Scientist: The target is 2-amino-4-hydroxy-6-hydroxymethyldihydropteridine pyrophosphokinase from Haemophilus influenzae.

Target sequence: MITAYIALGSNLNTPVEQLHAALKAISQLSNTHLVTTSSFYKSKPLGPQDQPDYVNAVAKIETELSPLKLLDELQRIENEQGRVRLRRWGERTLDLDILLYGNEIIQNERLTIPHYDMHNREFVIVPLFEIASDLVLPNSQIITELVKQFADHKMIKLNP

Starting minibinder: SLKRHLIRLIDVAIEVYEKRGPSYLADKVMADVMHLVGKLFSEEEYEEIYKELEKYYDKDAEKLLKALRKLKRMAKALN

Predicted complex (target, then binder):
């Protein structure tokens, strides 16, 4: 069993319900156990354009699935739960990303672990800190230091 | 800031695309880039940027990378 962390996000088609359905689907994966889930965090749009609110969470799992097999399963869940947007790079009903997979550093055509952008995302780092306050990433970054960048975040915690 | 975040994501997109070309990972990064472009540029600018990138993404790696470098310069020019 390897500990992995999954980021979940949605801003379309009842986001809270989409995250609950995704967590249920993750908990039902073979050779995988859902250990814990962060609170759900709601974000206001940033920048000049009016966009729907996002809802985000992080899940901790234990899995025997390989990184690419886990990715395959997450992609299937994304496709089954949400309408794929007609534009190639458009918004999706549900996004599932592998943040971390044990202490591995992985870089290939499908997957970068640790996730390539997680350090810049308050909606990842804050929920991750909630459920893994002692976490040290494979590159020796410490979650308690990473979360300091987002001390003034404006997200609303939906489930304490 | 959103501006600096976009610039970093464009650099990730360039790096991934140079190594892998069109790929699942490159598509994920491009989606993240376009999300921030939508927040920082007008709707008209967004459509123009999207169409230029889509035009070359599967067809001309050299022009796609040139378009990404152009986008990086546009992002740096934001106030």

Colleague: All structures and outcomes here are computed predictions, and none has been measured experimentally.

Scientist: Binder L40, in helix 2, only grazes target P48. Does L40Y leave binding intact?

Colleague: Yes, predicted binding is essentially untouched. The tyrosine finds no stable contact with the target, which suggests this position lies at the margin of the interface. The starting design remains the baseline.

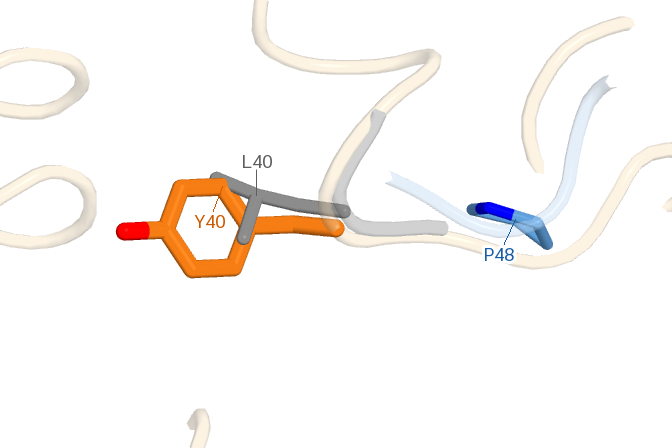
L40Y near target P48, with the old side chain gray, the new one orange and target residues blue. Throughout, dashed lines are the polar contacts of just the one model drawn; only those that persist from model to model count as bonds in the text.

Scientist: Binder D32, in helix 2, hydrogen-bonds to target Y116 and forms a salt bridge with R121. Can you tell me whether D32M improves affinity?

Colleague: No, predicted affinity drops. Methionine rests against target R121 and F123, but it has no charge and loses those polar links. Nonpolar contact is probably a poor substitute for them, so D32 stays.

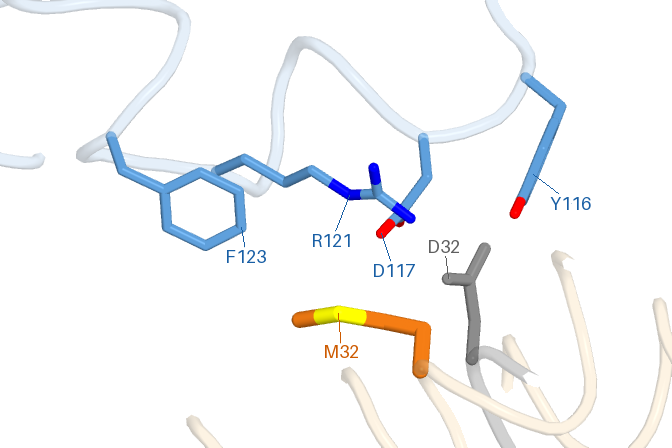
D32M with target Y116, D117, R121 and F123.

Scientist: In binder helix 1, R20 lies against target N108 and E109. In helix 2, H35 touches target Y54 and hydrogen-bonds to E91, while Y50 in helix 3 rests on target R87 and W89. Say whether R20F+H35R+Y50E raises binding.

Colleague: It does in the predictions, and this variant becomes the baseline. F20 spreads across target Q107, N108 and E109, and neighbouring binder K19 gains a hydrogen bond to Q107. R35 hydrogen-bonds to target Y54 and pairs with D95, despite approaching the positive R121. E50 forms a salt bridge with target R87. Both broader packing and complementary charges may help, but no mutation can be credited individually.

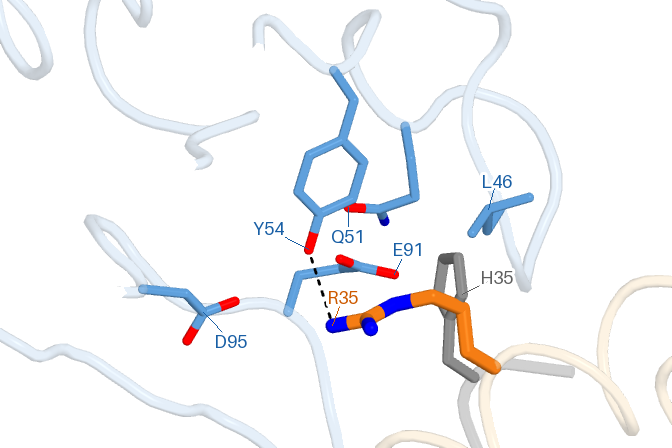
H35R with target Y54, E91 and D95.

Scientist: Binder L25, in helix 2, sits against target R110, L111 and Y116, and its backbone hydrogen-bonds to that of E109. Binder M30 touches target W89, and binder E50 pairs with target R87. Would L25Q+M30Y+E50W be worth keeping?

Colleague: No, predicted binding declines sharply. Q25 keeps its neighbours and adds a hydrogen bond to target T112, and Y30 still touches W89. W50 contacts target R87 and W89 and bonds to the R88 backbone, but the salt bridge is gone. That loss, a polar group in leucine's place, or crowding around W89 could each be responsible.

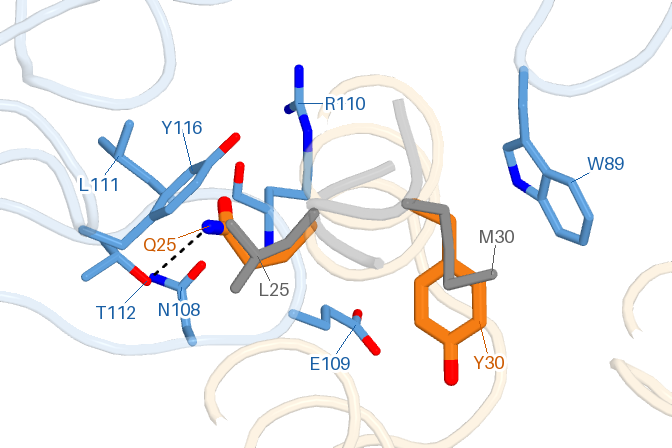
L25Q+M30Y with target W89, E109, R110, L111, T112 and Y116.

Scientist: In binder helix 1, H5 hydrogen-bonds to target D117 and nestles against it and N120, while K19 bonds to target Q107. In helix 2, M34 touches target W89. Does H5Y+K19L+M34L leave binding intact?

Colleague: No, it is predicted to impair binding. Y5 and L34 preserve their predecessors' contacts, but L19 only brushes Q107. Binder L9 also loses target D117, and binder V12 loses target Y116. Helix 1 may sit less snugly, though this variant cannot separate the mutations.

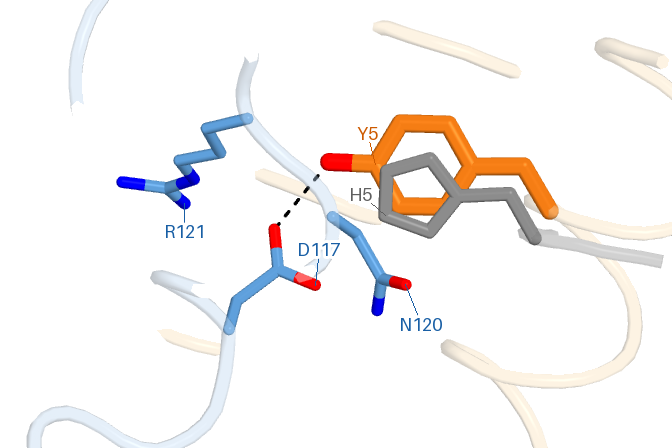
H5Y with target D117, N120 and R121.

Scientist: Take binder H5 alone, with its contacts to target D117 and N120. Can you tell me whether H5Q improves affinity?

Colleague: No, computed affinity drops. Glutamine loses D117 and hardly reaches N120, while binder R8 switches from N120 to target D117 and the Y116 backbone. A flexible amide apparently cannot reproduce the fit of the histidine ring.

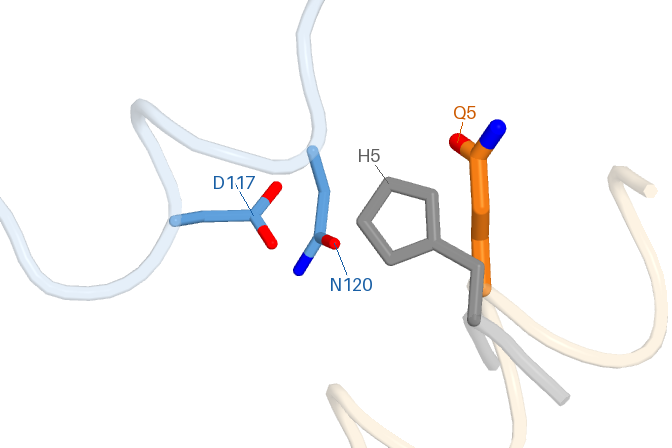
H5Q with target D117 and N120.

Scientist: The baseline still has H5 bonded to target D117, then. Say whether H5I raises binding.

Colleague: It doesn't; it lowers predicted binding greatly. Isoleucine makes no lasting target contact, binder R8 again trades N120 for D117, and binder V12 loses target Y116. Only histidine and tyrosine hold both D117 and N120, so this position seems to suit a ring that can hydrogen-bond, with histidine the best supported.

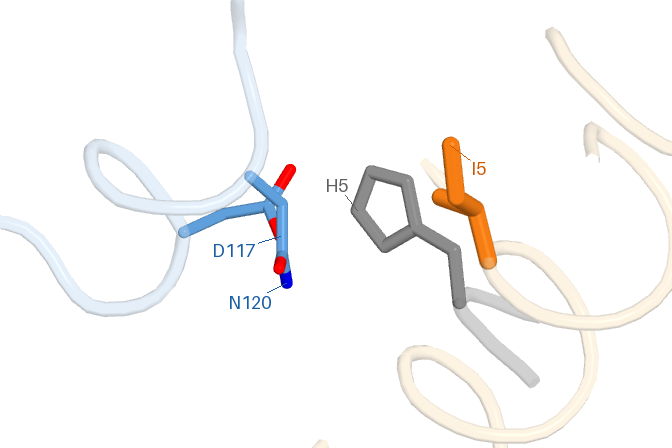
H5I with target D117 and N120.

Scientist: Binder V29, in helix 2, rests against target Y116. If V29F were adopted, would it be worth keeping?

Colleague: No, modelled binding declines steeply. F29 still touches Y116, and binder E15 and S23 gain hydrogen bonds, but binder H5 loses its packing against target D117 and N120, and binder R8 loses its bond to N120. The larger ring probably pushes helix 1 out of position.

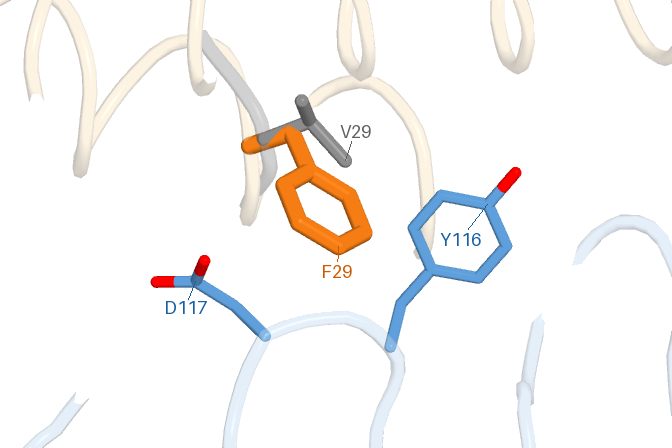
V29F with target Y116 and D117.

Scientist: Binder L9, in helix 1, touches target Y116 and D117. In helix 2, Y24 lies against target Q75 and R110, while D27 pairs with target R88 and hydrogen-bonds to W89. Does L9W+Y24W+D27W leave binding intact?

Colleague: No, it severely impairs predicted binding. The binder cannot be placed reliably on the target, so there are no new contacts to interpret. Excess bulk and the loss of D27's charge are plausible causes, but neither is established.

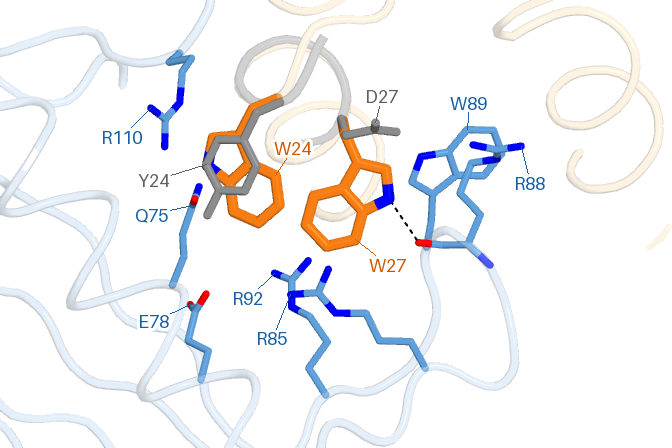
Y24W+D27W with target Q75, R88, W89 and R110.

Scientist: Binder K28, in helix 2, forms a salt bridge with target D97 near the positive R92, and its backbone bonds to Y116. Can you tell me whether K28R improves affinity?

Colleague: Yes, predicted affinity improves, and K28R joins the baseline. Arginine keeps those contacts, adding a salt bridge to target E78 and a hydrogen bond to the L96 backbone. Since the charge is unchanged, the benefit probably comes from its broad guanidinium group, which can engage several oxygens at once.

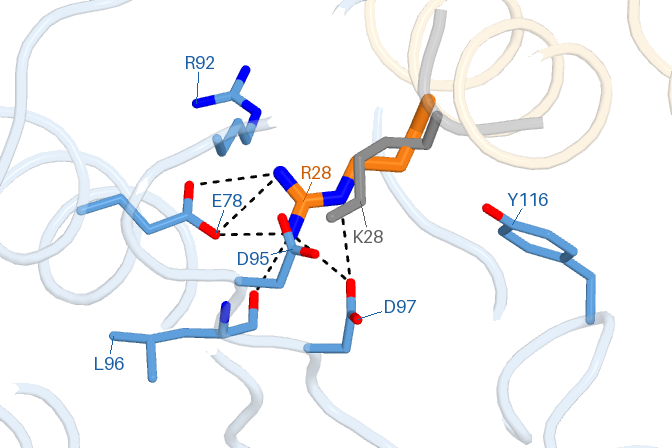
K28R with target E78, R92, L96, D97 and Y116.

Scientist: Binder K39, late in helix 2, leans on target L46. Say whether K39A raises binding.

Colleague: It doesn't; predicted binding is flat. Alanine still touches L46, so lysine's length and charge appear dispensable. Some polar links elsewhere disappear, including the one from binder E47 to target R87, without evident cost. The baseline keeps K39.

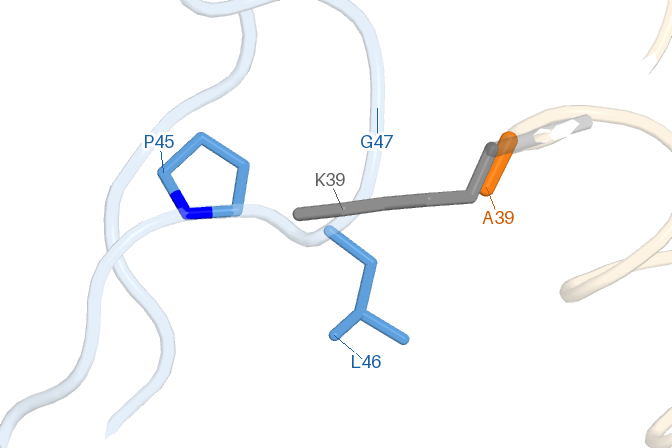
K39A with target P45, L46 and G47.

Scientist: Binder M34 lies against target W89. If M34L were adopted alone, would it be worth keeping?

Colleague: Not especially; computed binding barely changes, and M34 stays. Leucine also contacts W89, so either hydrophobic side chain seems adequate. This points to H5Y or K19L as the trouble in H5Y+K19L+M34L, although the baseline now differs.

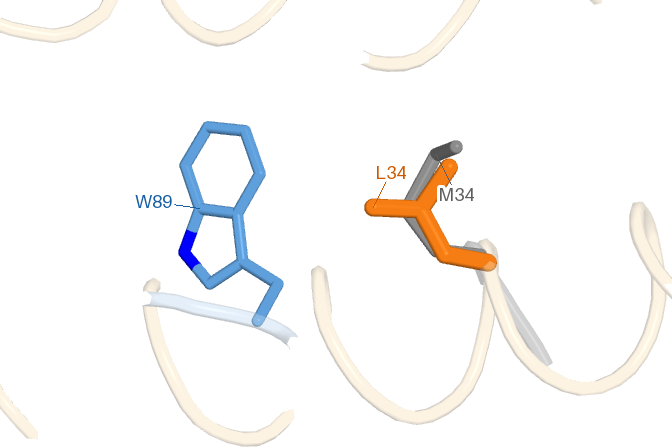
M34L with target W89.

Scientist: Binder F20 covers target Q107 to E109, binder L25 touches target E109 to L111 and Y116, and binder E50 pairs with target R87. Does F20R+L25I+E50Y leave binding intact?

Colleague: No, it is expected to impair binding. R20 touches N108 and bonds to the Q107 backbone, I25 keeps leucine's contacts and adds target T112, and Y50 contacts target R87 to W89 without a salt bridge. Binder K19 and R35 lose their bonds to target Q107 and Y54, respectively. Restoring the starting residues at 20 and 50 may undo some of the earlier gain, but L25I could also contribute.

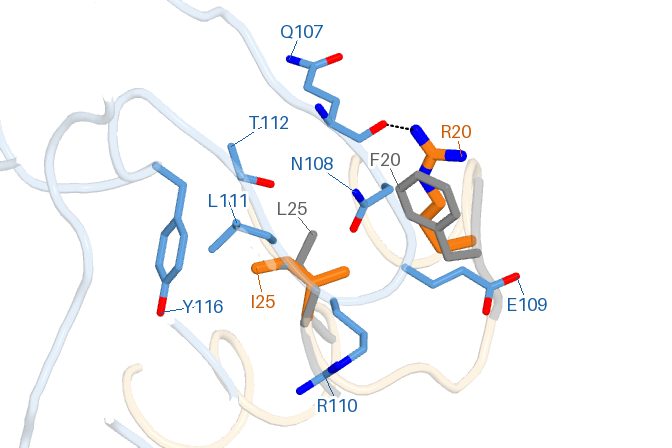
F20R+L25I with target Q107 to T112 and Y116.

Scientist: Return to binder K39, beside target L46. Would K39T be worth keeping?

Colleague: Can't say it would; predicted affinity is steady, so K39 remains. Threonine touches L46 just as lysine and alanine do, which suggests this contact asks little of the side chain.

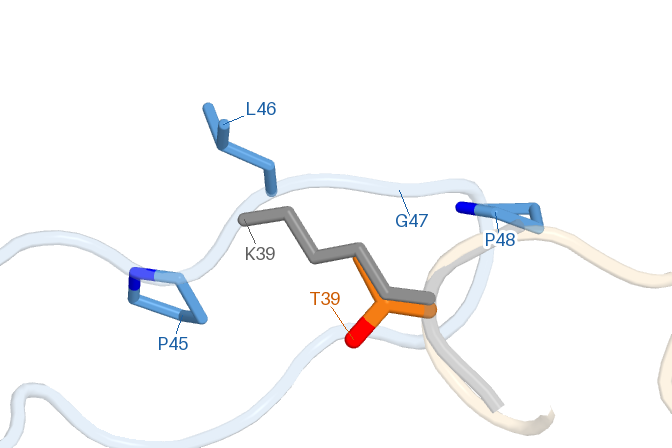
K39T with target P45, L46, G47 and P48.

Scientist: Binder R8, in helix 1, hydrogen-bonds to target N120. Say whether R8Y raises binding.

Colleague: It does, according to the predictions, and R8Y is carried forward. Tyrosine gives up N120, bonds to the backbone of target Y116, and lies against D117 and H119. Its rigid ring probably supplies a packing surface while holding the hydroxyl in place.

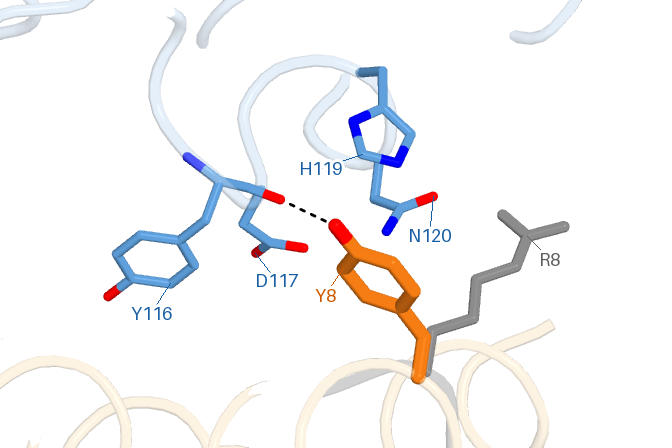
R8Y with target Y116, D117, H119 and N120.

Scientist: Which design is best overall?

Colleague: The one carrying R8Y+R20F+K28R+H35R+Y50E. It is predicted to bind far better than the start, with a confidently modelled interface.

Its sequence: SLKRHLIYLIDVAIEVYEKFGPSYLADRVMADVMRLVGKLFSEEEYEEIEKELEKYYDKDAEKLLKALRKLKRMAKALN

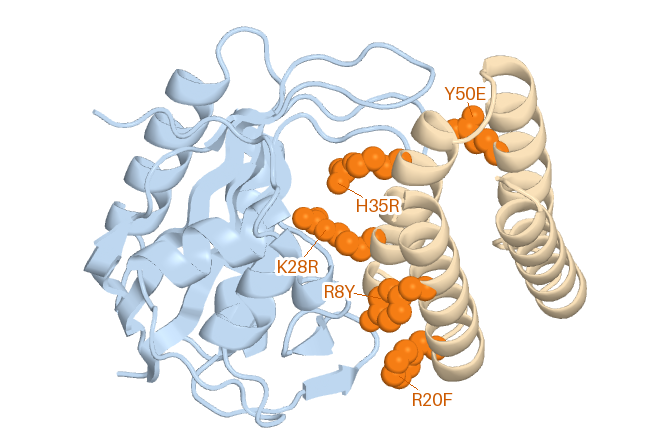
The final complex, with the target pale blue, the binder pale orange and side chains that differ from the start as orange spheres.

Scientist: What does this target want from a binder?

Colleague: The predictions favor matched charges around closely fitted hydrophobic contacts. In helix 2, binder R28 reaches the acidic target residues E78, D95 and D97, while binder D32 holds target Y116 and R121. Binder R35 pairs with target E91 and D95, and the binder's acidic D27, E47, E50 and D58 face target R87 and R88.

In helix 1, they favor hydrogen-bonding rings, H5 and Y8, against target Y116 to N120, with F20 over target Q107 to E109. Support for F20, R35 and E50 comes only as a group. Binder L9, V12, L25 and V29 surround target Y116, while binder M30, A31, M34, L53 and Y57 cover target W89.

They disfavor trading D32's charge for methionine, putting glutamine or isoleucine at 5, enlarging V29 to phenylalanine, and adding several bulky aromatics together. Binder positions 39 and 40 tolerate the mutations tried but offer no predicted gain.